Student: The target is a type II toxin-antitoxin system RelE/ParE family toxin from Rothia.

Target sequence: MLIEYLNEELRLLAEDSSYKPKRFHPNLVRAYRKKLDIIITAPNEQSLRSFKSLRLEKLQGDRDGQYSIRLDSQFRLILRFKRVEPHKVAVLIEIVDYH

Starting antibody Fv, numbered sequentially along each chain: VH: QVQLVQSGAEVKKPGASVKVSCKASGYTFTDYFMHWVRQAPGQRLEWMGDIYPGDGITGYNQKFKGRVTITRDTSASTAYMELSSLRSEDTAVYYCARFPFMPLDSWGQGTLVTVSS VL: DIVMTQSPLSLPVTPGEPASISCRSRQSNEGIFVASILAWYLQKPGQSPQLLIYKVSNRESGVPDRFSGSGSGTDFTLKISRVEAEDVGVYYCFQIYAGQGTFGGGTKLEIK

This is the structural model for those sequences.
């Protein structure tokens, strides 16, 4: 799928090898990049459900229509999906602490 | 150090199948896509497909019309590519590779498959 | 389906001179996300391909700083500021889109 970043830090974490995040451990940044590789390679959101390692979960309440994927024991990536025909797009929203 | 070691060269007749292996070492095999790429003599690189070894999920180039099957054995840290109904046009060097979203990219040494009558 | 077109197909260069290779996608994925997946490879004679540039502009570890990548949308460029004899080989761009990988046709760099 194509990627759209709603947060500039998310783009820098993915695309800028010189970017030094203050609040994320390097292991989290590596996990984030690994999960992005899965998202980019997948043809659509339904294929992502087959990747057990993502732990893709549909969210409720204030985040209705959003999903989370697990980055590690503490952090999750929040995303949603849209179509910009003929393309399927994963919209990356934020990394949240899931304590 | 990351290494991808492929099985040896093979000679096949048209209509047969070939299965090339790629043994990975020096990293967590289940965490990274493994891709298969071929190169016919004097031709460009051609992507064949991939697998995510952690979940066994595959993607294929439609050009091969279901003739390619990619599998893995996680206990052996080994990926496999099988190409069936071989044609003379399938004569090529077949590579396994880890691809470009990780800063540590690696390619196997290549496996020559010759298809001749 | 994406078709990747490289130019030139052959590039004879005098040592010490700059070189430029372009790659064009026929199907544009405009916006902030398309550029993140393009890579450049060098295949030296008799060798497996090696990664030079990933995500458009990031040099792989051990790649000299005379190599640089740039571009956006459908148009991407690999530049070599000063060609050396060890740079001889075939250069490929590569992109993944909708679960499909695509290589460019290749550019053969040669020393004059």
């Amino acid at each position: 799928m194509l990627i759209e970043y709603l947060n500039e830090e998310l783009r820098l974490l993915a695309e800028d090898s010189s970017y030094k995040p203050k609040r994320f451990h390097p292991n989290l940044v590596r996990a984030y990049r690994k999960k992005l590789d899965i998202i980019i390679t997948a043809p659509n959101e339904q294929s992502l459900r087959s990747f057990k390692s993502l732990r893709l979960e549909k969210l409720q309440g204030d985040r209705d229509g959003q999903y989370s994927i697990r980055l590690d024991s503490q952090f999750r990536l929040i995303l949603r999906f849209k179509r910009v025909e003929p393309h399927k797009v994963a919209v990356l929203i934020e990394i949240v602490d899931y304590h | 150090q990351v290494q991808l070691v492929q099985s040896g060269a093979e000679v096949k007749k048209p209509g047969a199948s070939v299965k090339v292996s790629c043994k990975a070492s020096g990293y967590t095999f289940t965490d990274y896509f493994m891709h298969w790429v071929r190169q016919a003599p004097g031709q460009r690189l051609e992507w064949m497909g991939d697998i995510y070894p952690g979940d066994g999920i595959t993607g294929y180039n439609q050009k091969f019309k279901g003739r390619v099957t990619i599998t893995r054995d996680t206990s052996a840290s080994t990926a496999y590519m099988e190409l069936s109904s071989l044609r003379s046009e399938d004569t090529a060097v077949y590579y396994c590779a880890r691809f470009p979203f990780m800063p540590l990219d690696s390619w196997g040494q290549g496996t020559l498959v010759t298809v001749s009558s | 389906d994406i078709v990747m077109t490289q130019s030139p197909l052959s590039l004879p260069v005098t040592p010490g001179e700059p070189a430029s290779i372009s790659c064009r996608s026929r199907q544009s994925n405009e916006g902030i996300f398309v550029a993140s997946i393009l890579a450049w490879y060098l295949q030296k004679p008799g060798q497996s391909p090696q990664l030079l540039i990933y995500k458009v502009s990031n040099r792989e570890s051990g790649v000299p700083d005379r190599f640089s990548g740039s571009g956006s949308g459908t148009d991407f460029t690999l530049k070599i500021s000063r060609v050396e004899a060890e740079d001889v080989g075939v250069y490929y761009c590569f992109q993944i889109y909708a679960g499909q990988g695509t290589f460019g046709g290749g550019t053969k760099l040669e020393i004059k």

Tutor: All the structures and binding effects we discuss are computed predictions, not measurements.

Student: The first design is heavy D31T + heavy F33Y + light F33Y + light Y54F. Heavy D31 forms a salt bridge with target K34, and heavy F33 lies against target D37, I38, T41 and F51. Light F33 has no stable contact, and light Y54 grazes target S17. Is this an upgrade or a downgrade?

Tutor: A large predicted downgrade, so the starting design remains our reference. No reliable bound pose emerges. Losing the salt bridge or crowding a hydroxyl into the heavy F33 site could be responsible.

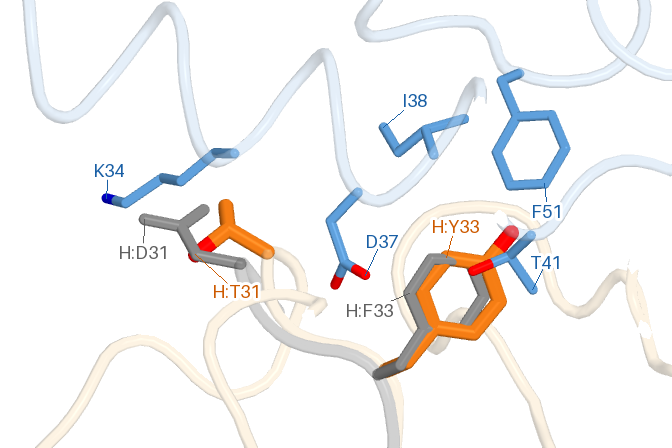
Heavy F33Y + heavy D31T are overlaid on the earlier pose, with old side chains gray, new ones orange, and target K34, D37, I38, T41 and F51 blue. Each close-up shows one of several predicted models, with close polar atoms joined by dashes; a bond that most other predictions lack is treated as absent in the text.

Student: Light N29L + light F33N replaces two CDR-L1 residues without stable target contacts. Is it an improvement or a regression?

Tutor: A predicted improvement, and it becomes the reference. Light L29 meets target L2 and H87, light I32 reaches target V84, and light A35 gains a backbone hydrogen bond with target I3, though heavy D31 loses its packing against target K34. Leucine may settle the loop on a nonpolar patch, but neither mutation is tested alone.

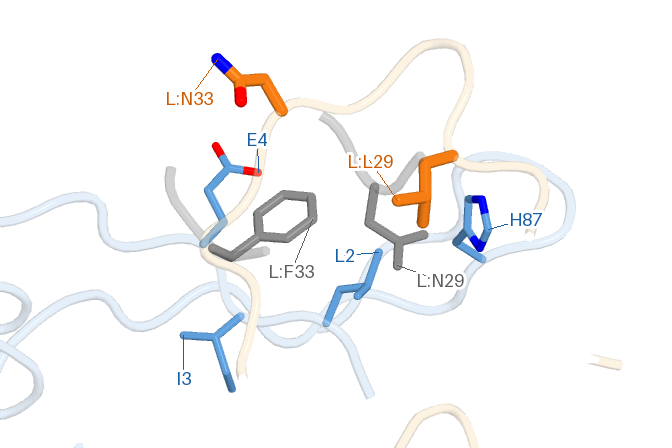
Light N29L + light F33N are shown with target L2, I3, E4 and H87.

Student: Light V34 touches target L2, while light A35 pairs with the backbone of target I3 and touches Y5. Is binding better after light V34W + light A35Y?

Tutor: Not better; it is predicted to be about unchanged, and the reference stays. Light W34 adds target I3, and light Y35 adds target E15 and I40. The backbone bond survives and may matter more than side-chain size.

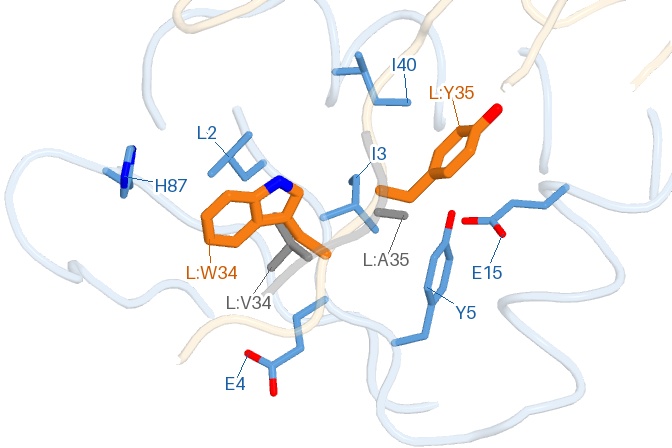
Light A35Y + light V34W appear beside target L2, I3, Y5, E15 and I40.

Student: Light E30T + light V34Y changes a glutamate with no lasting contact and that same valine on target L2. How does it compare with the reference?

Tutor: It probably matches the reference and is not kept. Light Y34 adds target E4 and V89, and heavy D31 regains packing against target K34, but light I32 leaves target V84. These changes may cancel.

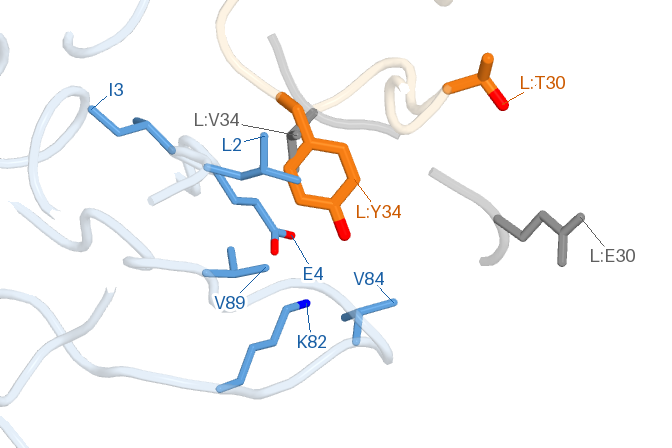
Light V34Y + light E30T are shown with target L2, E4, V84 and V89.

Student: Heavy F33N + light V34I alters the ring against target D37, I38, T41 and F51, and the valine on target L2. Does it strengthen the binder's hold?

Tutor: No, predicted binding gets far weaker, with no dependable pose, and both mutations are dropped. The likelier cause is asparagine, which is too small and polar to cover a largely hydrophobic patch as phenylalanine does.

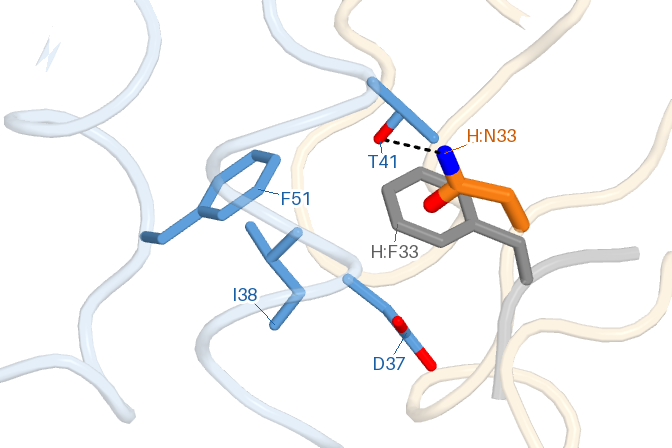
Heavy F33N is shown with target D37, I38, T41 and F51.

Student: Heavy D55, in CDR-H2, touches target F51 and hydrogen-bonds to the backbone of K52. Is heavy D55E an upgrade or a downgrade?

Tutor: A predicted upgrade, and the new reference. Glutamate keeps those contacts and adds hydrogen bonds to target S53's backbone and side chain. Heavy D31 also packs against target K34, and the heavy F101 backbone bonds to target D37. The extra methylene probably brings the carboxylate within reach of more donors.

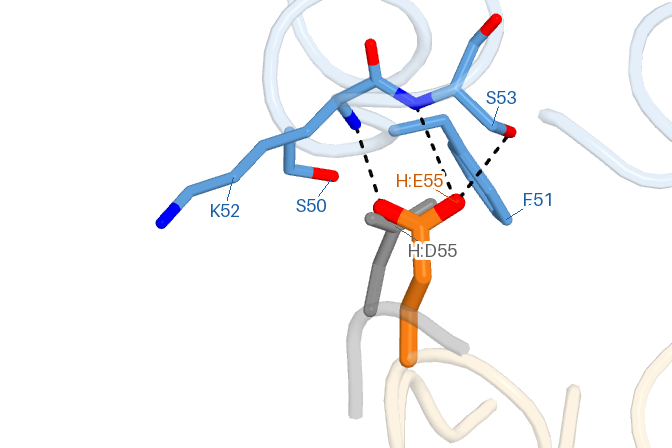
Heavy D55E appears beside target S50, F51, K52 and S53.

Student: Heavy E55L + light L29A changes that glutamate on target F51, K52 and S53, and the leucine on target L2 and H87. Improvement or regression?

Tutor: A large predicted regression, so the reference stands. Heavy L55 touches target S50 and F51 without the hydrogen bonds, and light A29 loses target L2. Contacts shift elsewhere too: heavy F33 leaves target I38, while light K55 gains a salt bridge with target D37. Either mutation could contribute, since each removes contacts from an earlier gain.

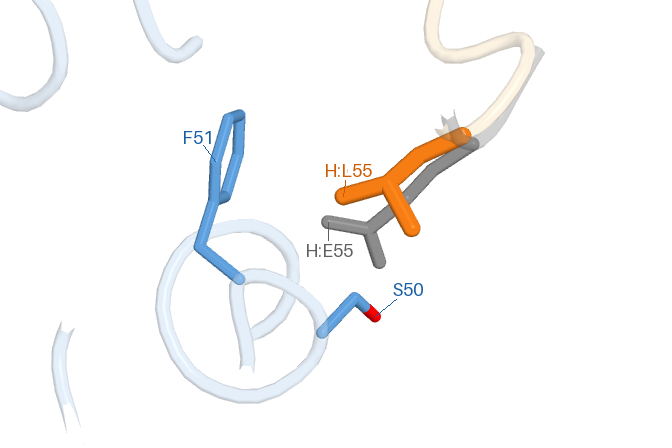
Heavy E55L is shown near target S50 and F51, with the old binder overlaid on the new pose.

Student: Heavy F33 rests on target I38, T41 and F51, while light G99 skims target T41, A42 and P43. Is binding better after heavy F33T + light G99M?

Tutor: No, it is predicted to be far worse, with no credible pose, and neither is kept. Methionine may crowd the target loop. Still, this is the third heavy F33 replacement to accompany a lost pose, which suggests phenylalanine matters, although none comes alone.

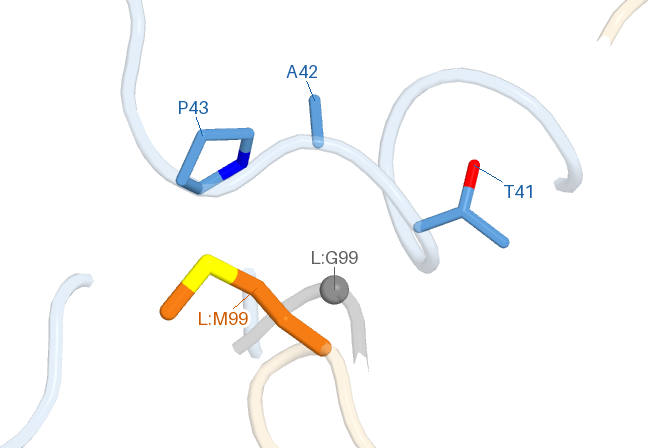
Light G99M is shown with target T41, A42 and P43.

Student: Next is heavy I57F + heavy M102F + light V34I + light Y97F. Heavy I57 touches target S50 and F51; heavy M102 touches target I40 and bonds through its backbone to D37. Light V34 meets target L2 and I3; light Y97 meets target L2 and hydrogen-bonds to H87. How does it compare?

Tutor: It probably underperforms the reference and is set aside. Light F97 loses the bond to target H87, as does the light S28 backbone. Heavy F102 loses the bond to target D37, light I34 only grazes target I3, and heavy F57 trades target S50 for P43 and S47. The lost hydrogen bonds may outweigh the new packing.

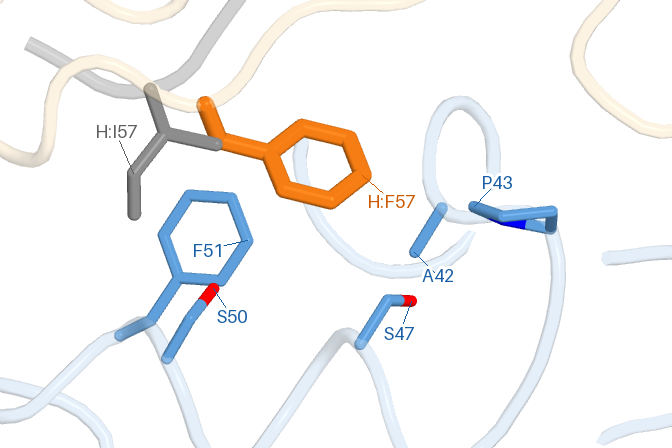
Heavy I57F appears among target P43, S47, S50 and F51.

Student: Heavy Y52 lies against target I38 and F51, and light Y97 against target L2 and H87. Does heavy Y52F + light Y97H strengthen the hold?

Tutor: No, modelled binding gets weaker, so both tyrosines stay. The new rings keep the same partners, including the hydrogen bond to target H87, so the contacts do not explain the decline.

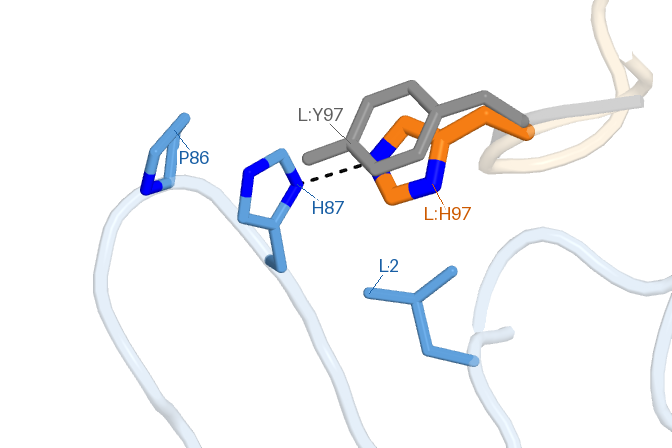
Light Y97H is shown with target L2, P86 and H87.

Student: Consider heavy Y32D + heavy I57V + light G31R + light Y97K. Heavy Y32 touches target K34, heavy I57 target S50 and F51, and light Y97 target L2 and H87; light G31 has no regular partner. Upgrade or downgrade?

Tutor: A large predicted downgrade, leaving the reference in place. Heavy D32 loses target K34, and light K97 and light S28 both lose target H87. Heavy V57 keeps its partners, and light R31 finds none. Removing two aromatic contacts plausibly does the damage.

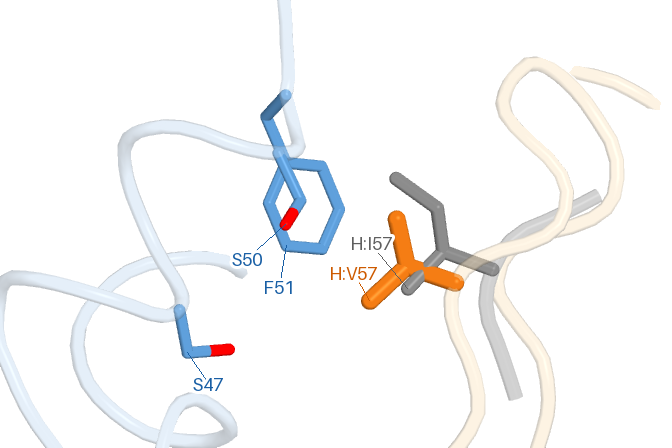
Heavy I57V appears beside target S47, S50 and F51.

Student: Heavy F101, in CDR-H3, bonds through its backbone to target D37. Is heavy F101W an improvement or a regression?

Tutor: Neither; it is predicted to perform on par, and the reference stays. Tryptophan spreads over target A14, R33, L36, D37 and I40, but the backbone bond disappears, perhaps offsetting that packing.

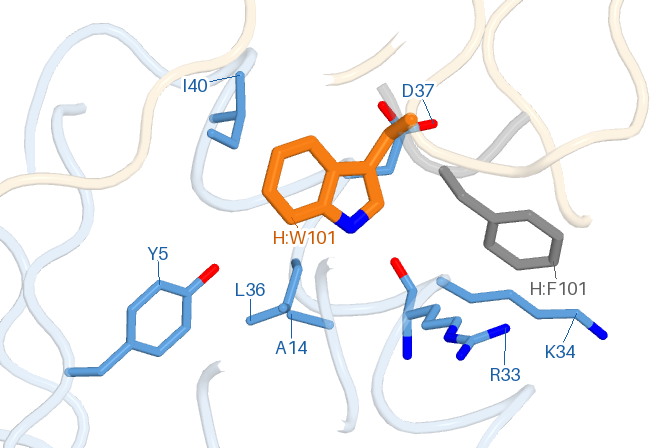
Heavy F101W is shown with target A14, R33, L36, D37 and I40.

Student: Heavy M102 touches target I40, and its backbone bonds to target D37. Is binding better after heavy M102G?

Tutor: Not better; computed binding is about unchanged, and methionine stays. Glycine makes no stable contact, which suggests that this position contributes little overall.

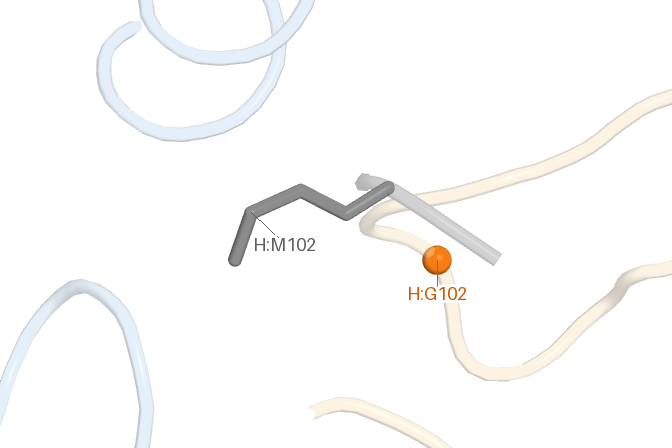
Heavy M102G is shown with the old binder overlaid on the new pose and no target residue close enough to draw.

Student: Next is heavy P100E + heavy F101W + light A35S + light A98E. Heavy P100 grazes target D37, to which the heavy F101 backbone bonds. Light A35 contacts target I3 and Y5, and light A98 skims target P43. How does it compare?

Tutor: It probably outperforms the reference, and replaces it. Light E98 forms a salt bridge with target K88, and light S35 adds a hydrogen bond to target E15. Heavy W101 keeps the bond to target D37, bonds to the A14 backbone and lies against A14, S17 and R33. Heavy E100 still only grazes target D37, while heavy F99 and M102 gain packing on target D37 and L36, respectively. Since heavy F101W alone is neutral, the gain likely needs at least one companion, perhaps for its new polar contact.

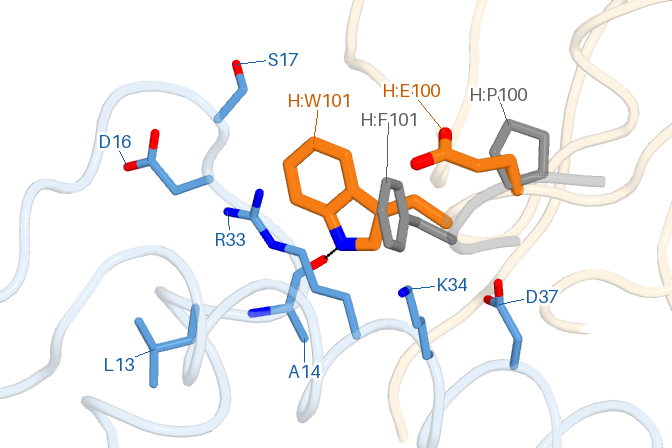
Heavy F101W + heavy P100E appear with target A14, S17, R33 and D37.

Student: Heavy F99 now rests against target D37. Does heavy F99L strengthen the hold?

Tutor: No, predicted binding stays roughly where it is, and phenylalanine is retained. Leucine also touches target D37, so this contact apparently needs no aromatic ring.

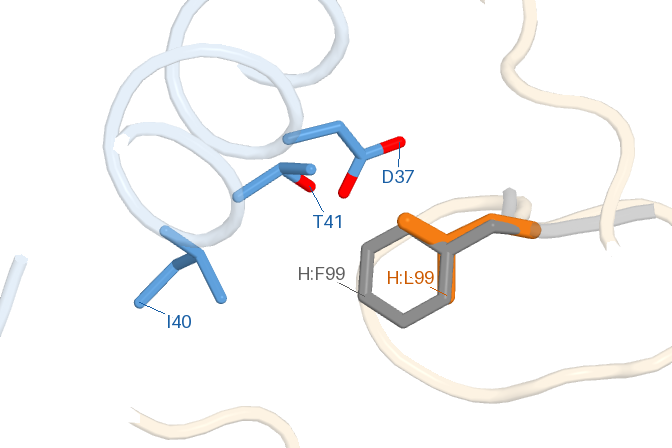
Heavy F99L is shown with target D37, I40 and T41.

Student: Take heavy I57R + light I32L + light I37L + light G99A. Heavy I57 touches target S50 and F51, light I32 target V84 and H87, and light I37 target I40; light G99 skims target T41 through P43. Upgrade or downgrade?

Tutor: A predicted downgrade, so none is kept. Heavy R57 hydrogen-bonds to target S47 and S50, both leucines keep their partners, and light A99 meets target P43. However, light L29 loses target H87 and light V34 loses target E4, so a disturbed CDR-L1 may be the cost.

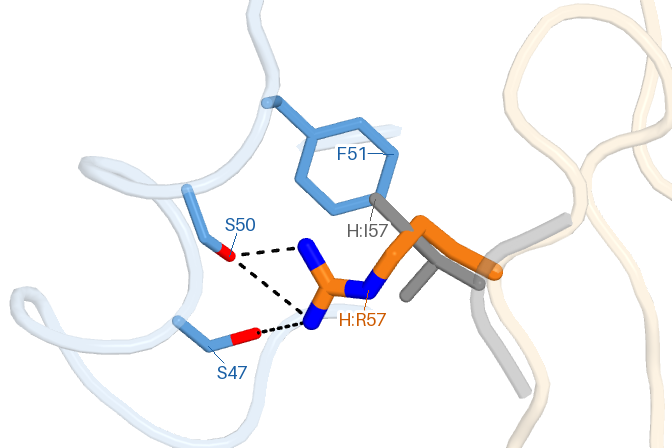
Heavy I57R appears beside target S47, S50 and F51.

Student: Which design is best overall?

Tutor: The one carrying heavy D55E + heavy P100E + heavy F101W + light N29L + light F33N + light A35S + light A98E. It is predicted to bind far better than the start, with a confidently modelled interface.

Final sequence: VH: QVQLVQSGAEVKKPGASVKVSCKASGYTFTDYFMHWVRQAPGQRLEWMGDIYPGEGITGYNQKFKGRVTITRDTSASTAYMELSSLRSEDTAVYYCARFEWMPLDSWGQGTLVTVSS VL: DIVMTQSPLSLPVTPGEPASISCRSRQSLEGINVSSILAWYLQKPGQSPQLLIYKVSNRESGVPDRFSGSGSGTDFTLKISRVEAEDVGVYYCFQIYEGQGTFGGGTKLEIK

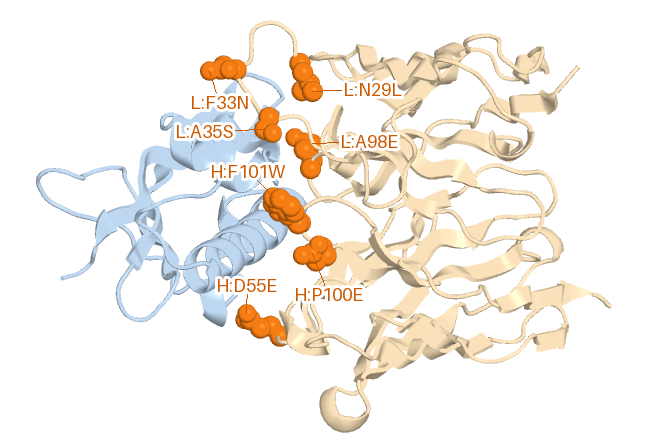
The final complex shows the target in pale blue and the binder in pale orange, with side chains that differ from the start as orange spheres.

Student: What does this target want from a binder?

Tutor: The predictions favor heavy F33 and Y52 over target I38 and F51, with heavy I57 alongside and heavy D31 and Y32 at target K34. Glutamate at heavy 55, reaching target K52 and S53, is the only gain traced to one mutation.

From mutations made in groups, they also favor light L29 and Y97 around target L2 and H87, and a CDR-L1 backbone paired with target I3. Light S35 and E98 offer polar partners to target E15 and K88, accompanied by heavy W101 near target A14.

They argue against replacing heavy F33 or light Y97, even with similar rings, and against a nonpolar residue at heavy 55. Heavy 99 and 102 appear to tolerate smaller side chains, while extra bulk alone at light 34, light 35 or heavy 101 adds contacts without improving predicted binding.